The starting design is a 94-residue helical minibinder that lies against a NUDIX domain-containing protein from Bacillales, mainly along its third helix. All structures and binding outcomes here are computed predictions, not measurements.

Target sequence: MKEKLIFGEKFNHLKYQRRDGYYAVIIDTNKQQVASVLTAKRSYFLPGGGIEEDETPEECLRRELLEETGYEINIGSYIGKAQRYFISPQNEPLLSNGIFFIAEFIEKVQEPMDDDHHLRWINLDQVDNLFFHEHHSWAVKKASQRFN

Starting design: SEPETPEEFLEEFEKLSQEAEEMLQRLEQAGLEQMADYLKRLLQRVAELQEAAREMGENATEEEREVWEAQSARTLNQLRQFLNIAAQVVAAQQ

Predicted starting complex, target first:
């Protein structure tokens, strides 16, 4: 049975631009929680983002996690890819192409660089209720299956 | 300008629902059935959030409030962004 990997609604009259992003799934198995970033607009995301300049995916993840959470991380195994059609806050039709990795926090080495983004641990059973993007929730659920 | 309280979210939903009803008529008149059906689903979700707010009352747990606020923020963002793009599509259809 094929797993659903494309989420959101694609409108036929719109032209969508693809945006690739690398995201970390960091699970505290004792508390059954996953790390997220809460934005000023009360939206929850997996920590991560797009490649800048000539970064490798690993460099991108380390940079994004440092900027958003202040932590250094160990990057673990690849989870998968999934996509979501949406309309951005700038009214751009986008296809978010998410590439997801398991990761672990090593240590906090600085304060986050963006003071309107906050590290927030959320319960695994609430990911569908809280995450802005359905494919972020999918990635967490797929990763959590490895700890059962 | 972003809502911070349940009352502010509900006020924004009421305002946008009026705009959405007007847009729904424009989408239907333009033959944009997929977009009209999507807007109807968004409005149904708004109605569900409004009802949930009435049911929560002052005894809701912190977790219940957090979930409601996140779902409301998500729905509000979807509705605002959809209404903006729908207006552009309708205008292009003449």
């Amino acid at each position: 049975m094929k797993e659903k990997l494309i989420f959101g609604e694609k409108f036929n009259h719109l032209k969508y631009q693809r945006r690739d992003g690398y995201y970390a799934v960091i699970i505290d198995t004792n508390k059954q929680q996953v790390a997220s970033v809460l934005t000023a607009k009360r939206s929850y995301f997996l920590p991560g983002g797009g490649i800048e300049e000539d970064e490798t995916p690993e460099e991108c993840l380390r940079r994004e996690l440092l900027e958003e959470t202040g932590y250094e991380i160990n990057i673990g195994s690849y989870i998968g890819k999934a996509q979501r059609y949406f309309i951005s806050p700038q009214n751009e039709p986008l296809l978010s192409n998410g590439i997801f990795f398991i990761a672990e926090f090593i240590e906090k080495v600085q304060e986050p660089m963006d003071d309107d983004h906050h590290l927030r641990w959320i319960n695994l059973d609430q990911v569908d209720n809280l995450f802005f993007h359905e494919h972020h929730s999918w990635a967490v659920k797929k990763a959590s299956q490895r700890f059962n | 300008s972003e809502p911070e309280t349940p009352e502010e979210f509900l006020e924004e939903f009421e305002k946008l629902s009026q705009e959405a009803e007007e847009m729904l008529q424009r989408l239907e008149q333009a033959g944009l059935e997929q977009m009209a059906d999507y807007l109807k689903r968004l409005l149904q979700r708004v109605a569900e959030l409004q009802e949930a707010a009435r049911e929560m009352g002052e005894n809701a747990t912190e977790e219940e409030r957090e979930v409601w606020e996140a779902q409301s923020a998500r729905t509000l963002n979807q509705l605002r962004q959809f209404l903006n793009i729908a207006a552009q599509v309708v205008a292009a259809q003449q």

On binder helix 3, E66 and A70 meet target Y44, while R74 hydrogen bonds to the target backbone at D128 and F131 and rests on target F132. Farther along, binder Q81 and I85 lie against target I87. From helix 2, Q34, M35 and Y38 gather around target F11, joined by binder F82.

Each variant is built on the template, the best design so far, and compared with it. Changes are always in the binder, and target residues are marked as such.

Q: What is the expected binding outcome of Q34->V + E66->D + Q81->I + I85->Q?

A: Probably greatly diminished binding. The variant cannot be placed reliably on the target, so its contacts are unknown. Valine cannot make Q34's side-chain hydrogen bonds, and glutamine is a polar substitute for I85 beside target L14 and I87, but either explanation is a guess.

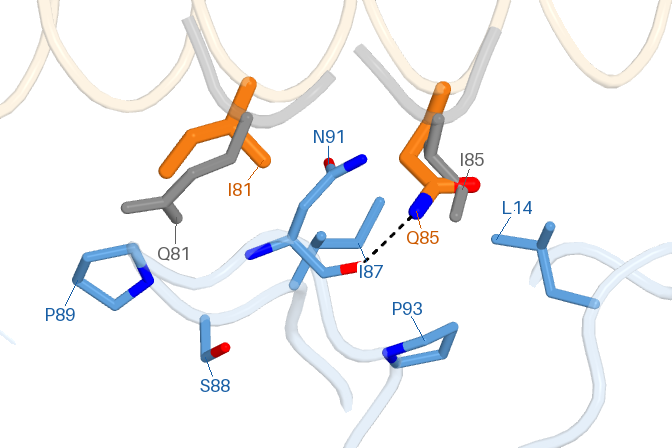
Q81->I + I85->Q near target L14, I87 and P89, with old side chains gray, new ones orange and target residues blue. The close-ups each come from a single predicted structure, whose polar contacts are dashed; some don't hold up in repeat predictions, and the text doesn't count them.

Q: Does Q34->I + E66->Q + V67->L + V89->L compromise predicted binding?

A: Yes, severely. I34 still touches target F11 but gives up hydrogen bonds to target E9 and the backbone of target K10 and N12. Q66 loses hold of target Y44 and R120. The leucines find some packing, apparently too little to compensate.

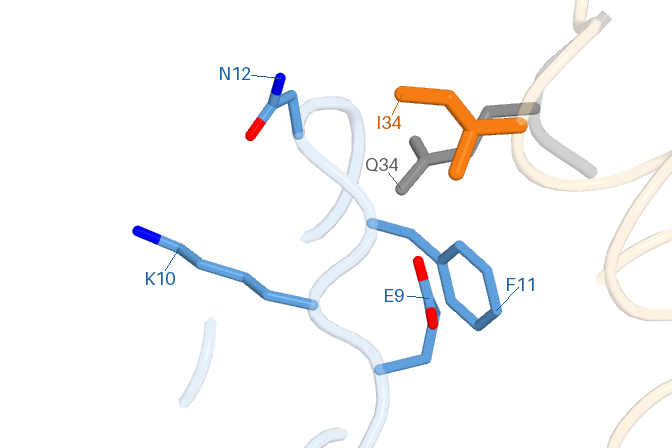
Q34->I beside target E9, K10, F11 and N12.

Q: Is Y38->F + A70->V + Q71->L + N77->K expected to outperform the template in binding?

A: No, it is expected to underperform. F38 packs as the tyrosine does, so suspicion falls elsewhere: V70 loses target Y44, L71 cannot hydrogen bond to target N129, and K77 leaves target F132.

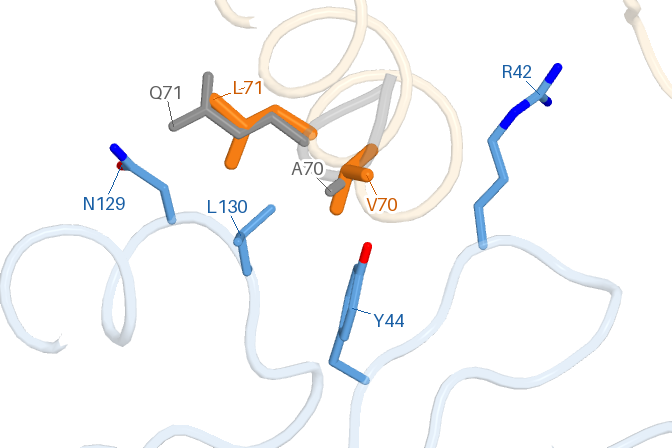
A70->V + Q71->L with target R42, Y44, N129 and L130.

Q: Is modelled binding worse or better with E63->L + Q71->M + R74->G + F82->Y?

A: Much worse. Glycine has no side chain to replace R74's hydrogen bonds to the target backbone or its packing against target F132, and it may also loosen the helix. L63 and M71 forfeit hydrogen bonds to target Q126 and N129, while Y82 stays on target F11.

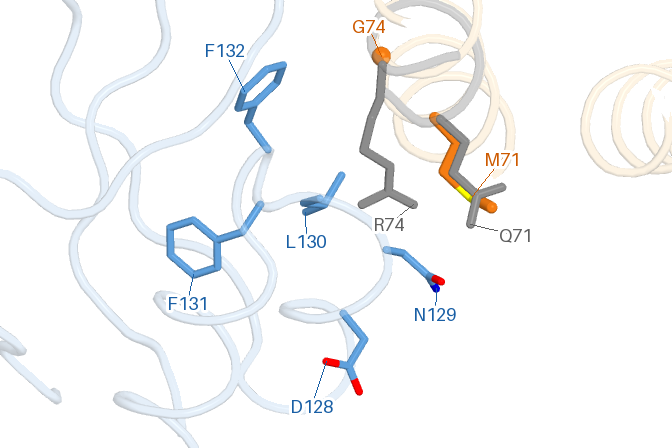
R74->G + Q71->M beside target residues D128 through F132.

Q: What is the expected binding outcome of L32->G + A70->F + N77->Q?

A: Probably much weaker binding. F70 reaches more of the target than alanine does, adding target L38 and R42, but binder E66 loses its bonds to target Y44 and R120. The ring may be crowding its neighbors. G32 also lets go of target H13, and Q77 only grazes target F132.

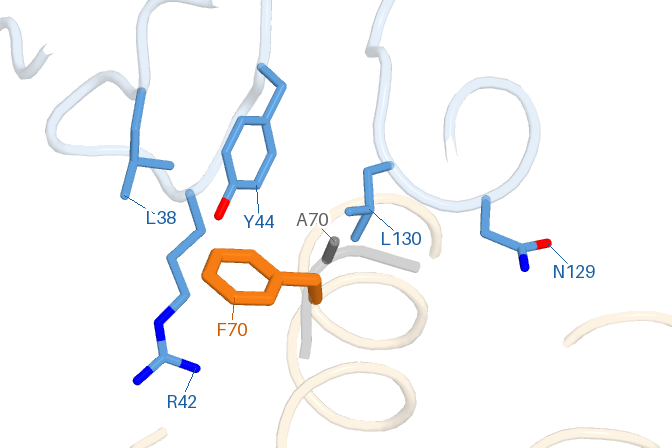
A70->F among target L38, R42, Y44 and L130.

Q: Tell me if R41->H + E66->F + Q71->E + Q81->S compromises binding.

A: Yes, predicted binding is compromised. The salt bridges from binder R41 to target E9 and from binder E66 to target R120 both disappear, as does the hydrogen bond to target N129. S81 bonds to the backbone of target S88 but no longer reaches target P89. The losses seem to outweigh the gains.

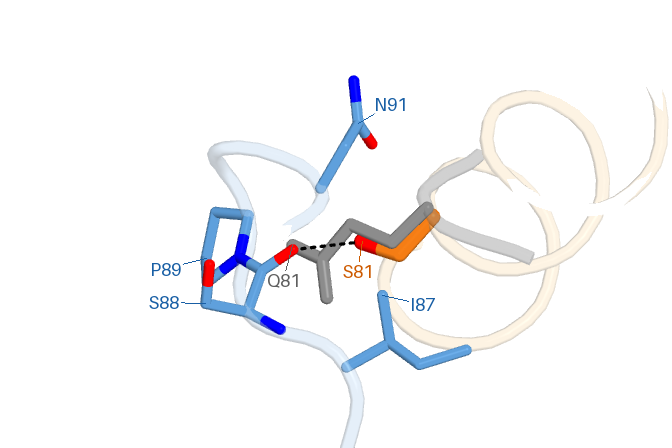
Q81->S with target I87, S88, P89 and N91.

Q: Is it correct to say that L32->F + Y38->W + R74->K outperforms the template?

A: No, its predicted binding falls far short. Both new rings keep the old partners, though their bulk could carry a cost. K74 retains target F132 but loses the backbone hydrogen bonds and sits near the like charge of target R84. This suggests that arginine's branched hydrogen-bonding tip matters beyond its charge.

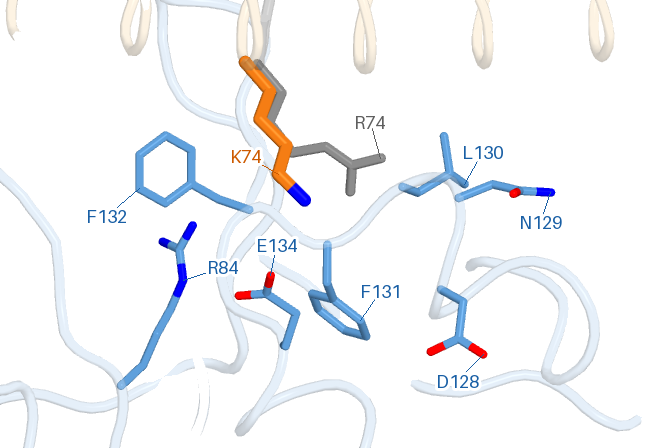
R74->K near target R84, D128, F131 and F132.

Q: Is predicted binding worse or better with Q34->R + E66->R + Q93->I?

A: Neither; it is about unchanged, and the template stays. R34 forms a salt bridge with target E9 and keeps a bond to the backbone of target K10, plausibly preserving glutamine's polar role. R66 merely rests on target Y44, hinting that E66's polar bonds are dispensable. Position 93 remains peripheral.

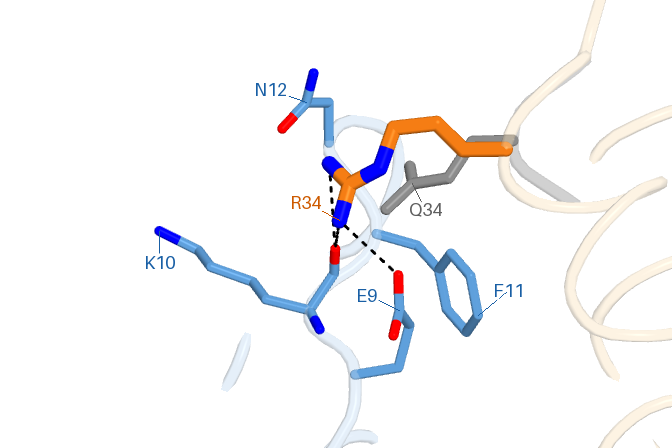
Q34->R beside target E9, K10, F11 and N12.

Q: What binding outcome is expected from L32->T + V67->T + A70->S + R74->A?

A: Probably diminished binding. S70 gains a hydrogen bond to the backbone of target R42, but A74 is too short to keep any of arginine's contacts. Binder E63 and E66 also lose bonds, so the serine's gain appears insufficient.

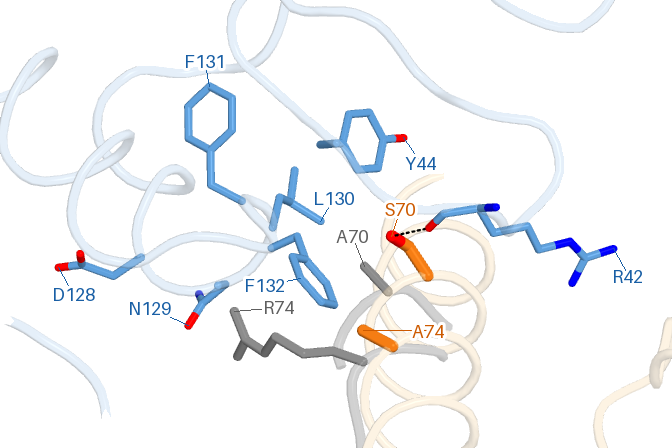
A70->S + R74->A with target R42, Y44, D128, F131 and F132.

Q: Does Y38->F + V67->L + R74->L + F82->S compromise binding?

A: Yes, computed binding drops sharply. L74 preserves packing against target F132 but cannot bond to the target backbone, and S82 withdraws from target F11. Either loss could matter, as could the bonds that binder E63 and E66 give up.

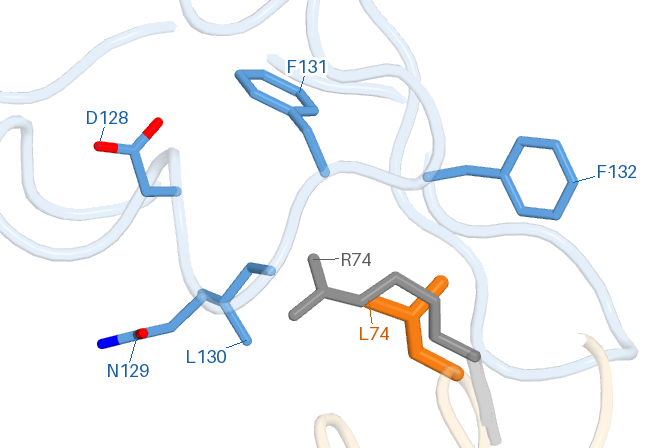
R74->L beside target residues D128 through F132.

Q: Is E69->L + Q81->H + I85->V expected to outperform the template in binding?

A: Yes, it is predicted to bind better, and all three changes are carried forward. H81 keeps glutamine's packing along target I87, S88 and P89 and adds a hydrogen bond to target N91. V85 keeps the nonpolar contact with target L14 and I87 and also meets target N91. L69 trades a salt bridge with target R42 for packing. A closer fit around target N91 may explain the gain, though no change is tested alone.

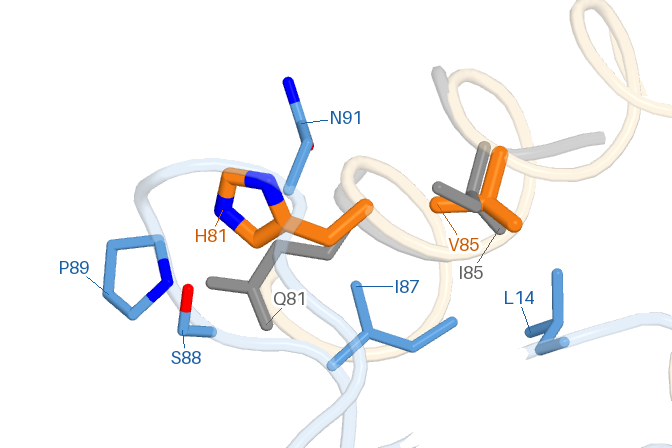
Q81->H + I85->V with target L14, I87, P89 and N91.

Q: Is modelled binding worse or better with E2->D + E63->L + Q78->D + H81->Y?

A: Neither; it is about level, so these changes are not kept. D78 gains a salt bridge with target R84, while Y81 and L63 keep their packing but lose hydrogen bonds to target N91 and Q126. These effects may cancel. D2 stays against target K41.

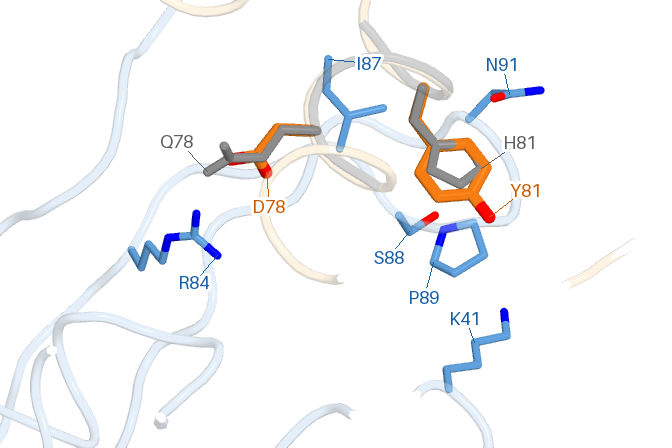
H81->Y + Q78->D near target R84, I87, P89 and N91.

Q: What is the expected binding outcome of E2->D + V67->W + A70->F + N77->L?

A: Probably far weaker binding. W67 and F70 keep the partners of the smaller residues, yet binder E63 and E66 lose hydrogen bonds to target Q126 and Y44, again suggesting crowding. L77 slips off target F132, and D2 off target K41.

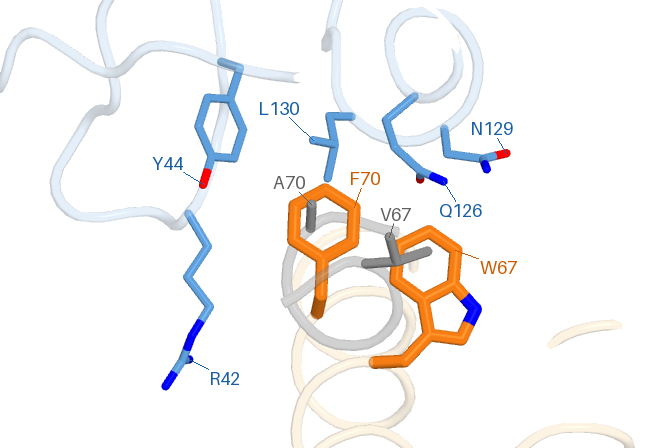
A70->F + V67->W among target R42, Y44, N129 and L130.

Q: Tell me if E2->D + E4->Q + E66->M + N77->H compromises binding.

A: It doesn't; it strengthens predicted binding, and this variant becomes the template. H77 keeps target F132, adds target P89 and hydrogen bonds to the backbone of target I87, using both its flat ring and its polarity. M66 gives up a hydrogen bond to target Y44 but lays a flexible nonpolar chain across that ring and target L130. In the binder's opening loop, D2 forms a salt bridge with target K41, and Q4 bonds to the backbone of target A40. Any of these could contribute.

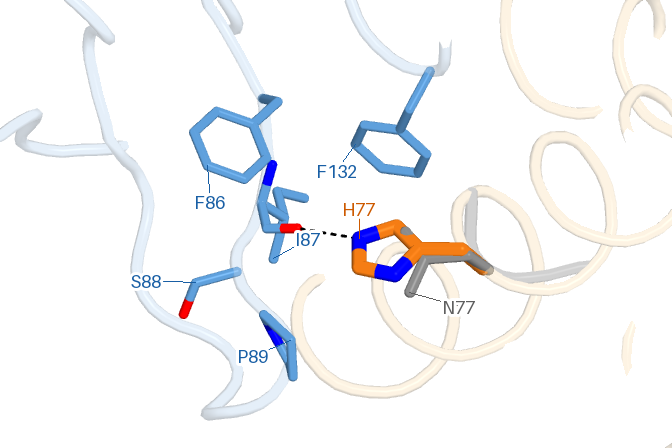
N77->H with target I87, P89 and F132.

Q: Is it correct to say that Q4->E + L69->F + N84->Q outperforms the template?

A: No, predicted binding is on par, and the template is retained. E4 swaps the bond to target A40 for one from its own backbone to target R42, which F69 also contacts. That may offset the loss of N84's hydrogen bond to target N91 and of binder D2's salt bridge.

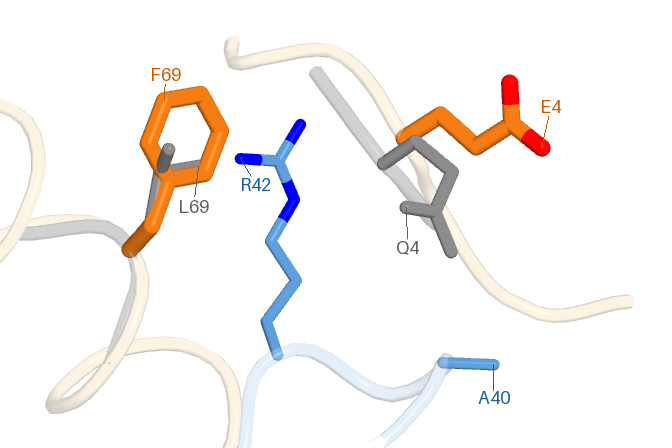
Q4->E + L69->F beside target A40 and R42.

Q: Is predicted binding worse or better with Q34->M + A70->L + Q71->L + A73->G?

A: Far worse. No dependable bound arrangement emerges, so contacts cannot explain the result. Removing Q34's polar group and enlarging A70 both echo earlier setbacks, and glycine may destabilize helix 3.

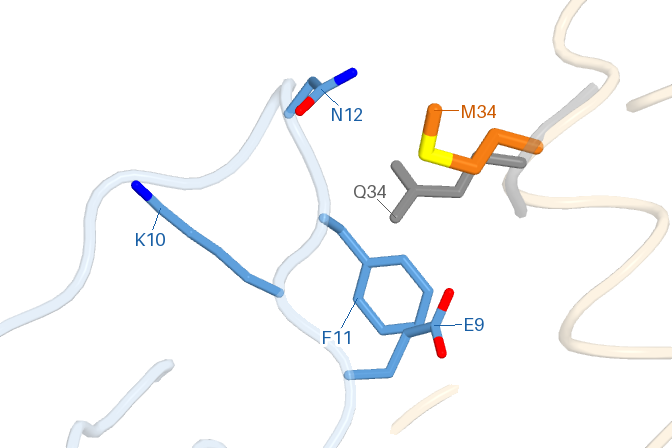
Q34->M near target E9 through N12, with the variant laid onto the template's pose.

Q: What binding outcome is expected from Q4->R + E63->K + F82->L?

A: Probably greatly diminished binding. L82 touches target M113 in place of target F11, ending an aromatic pairing. R4 and K63 find no lasting partner, and binder D2 loses its salt bridge. A positive charge at position 4 may be unwelcome near target K41 and R42.

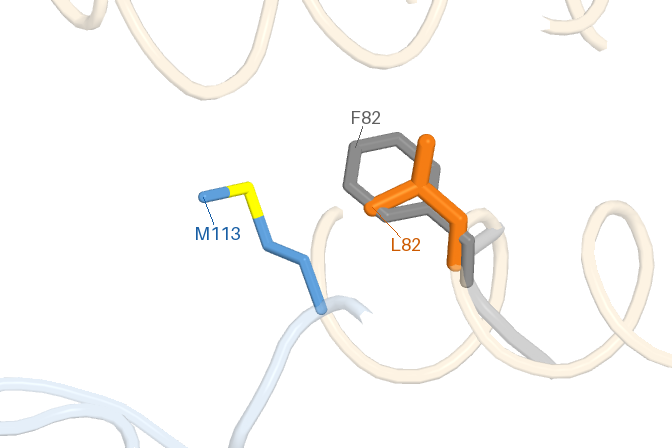
F82->L near target M113, with the old binder laid onto the new pose.

Q: Does A70->H + R74->D + V89->D compromise binding?

A: Yes, predicted binding suffers badly. Each new side chain makes hydrogen bonds: H70 to target Y44 and the backbone of target R42, D74 to target S43, and D89 to target H13. They apparently cannot make up for losing arginine's bonds to the backbone of target D128 and F131, or for the added bulk at position 70.

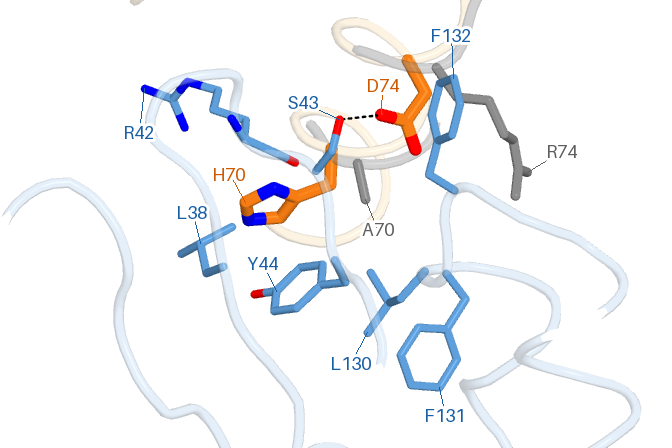
A70->H + R74->D among target R42, S43, Y44, F131 and F132.

The best design overall carries E2->D + E4->Q + E66->M + E69->L + N77->H + Q81->H + I85->V and is predicted to bind far better than the start.

Final design: SDPQTPEEFLEEFEKLSQEAEEMLQRLEQAGLEQMADYLKRLLQRVAELQEAAREMGENATEEERMVWLAQSARTLHQLRHFLNVAAQVVAAQQ

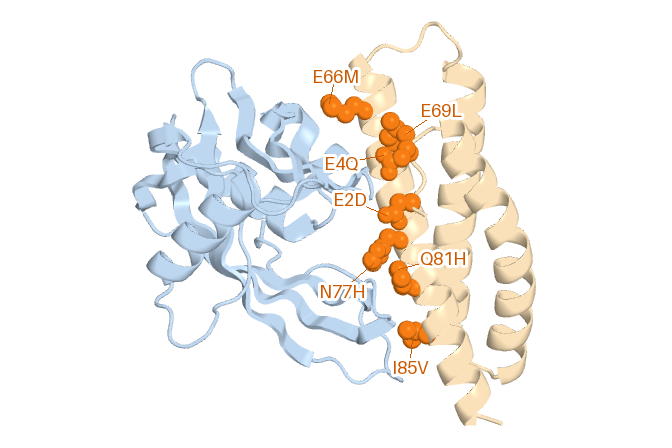
The final complex, with the target pale blue, the binder pale orange and side chains that differ from the start as orange spheres.

Because the changes come in groups, the preferences at each position are inferred. The predictions favor a binder that hydrogen bonds to the target's exposed backbone while packing against the rings beside it. That means arginine at 74, by target D128, F131 and F132, and a long hydrogen-bond donor at 34, glutamine or arginine, by target E9 and K10. They also favor a small alanine at 70 against target Y44 and L130, and phenylalanine at 82 against target F11.

Around these anchors, the favored set is histidine at 77 and 81 and valine at 85 along target I87 to N91, methionine at 66 on target Y44, and aspartate at 2 with glutamine or glutamate at 4 near target K41 and R42. Salt bridges from binder positions 66 and 69 appear optional. The predictions argue against replacing binder R74, even with lysine, and against enlarging A70, making position 34 nonpolar or exchanging F82.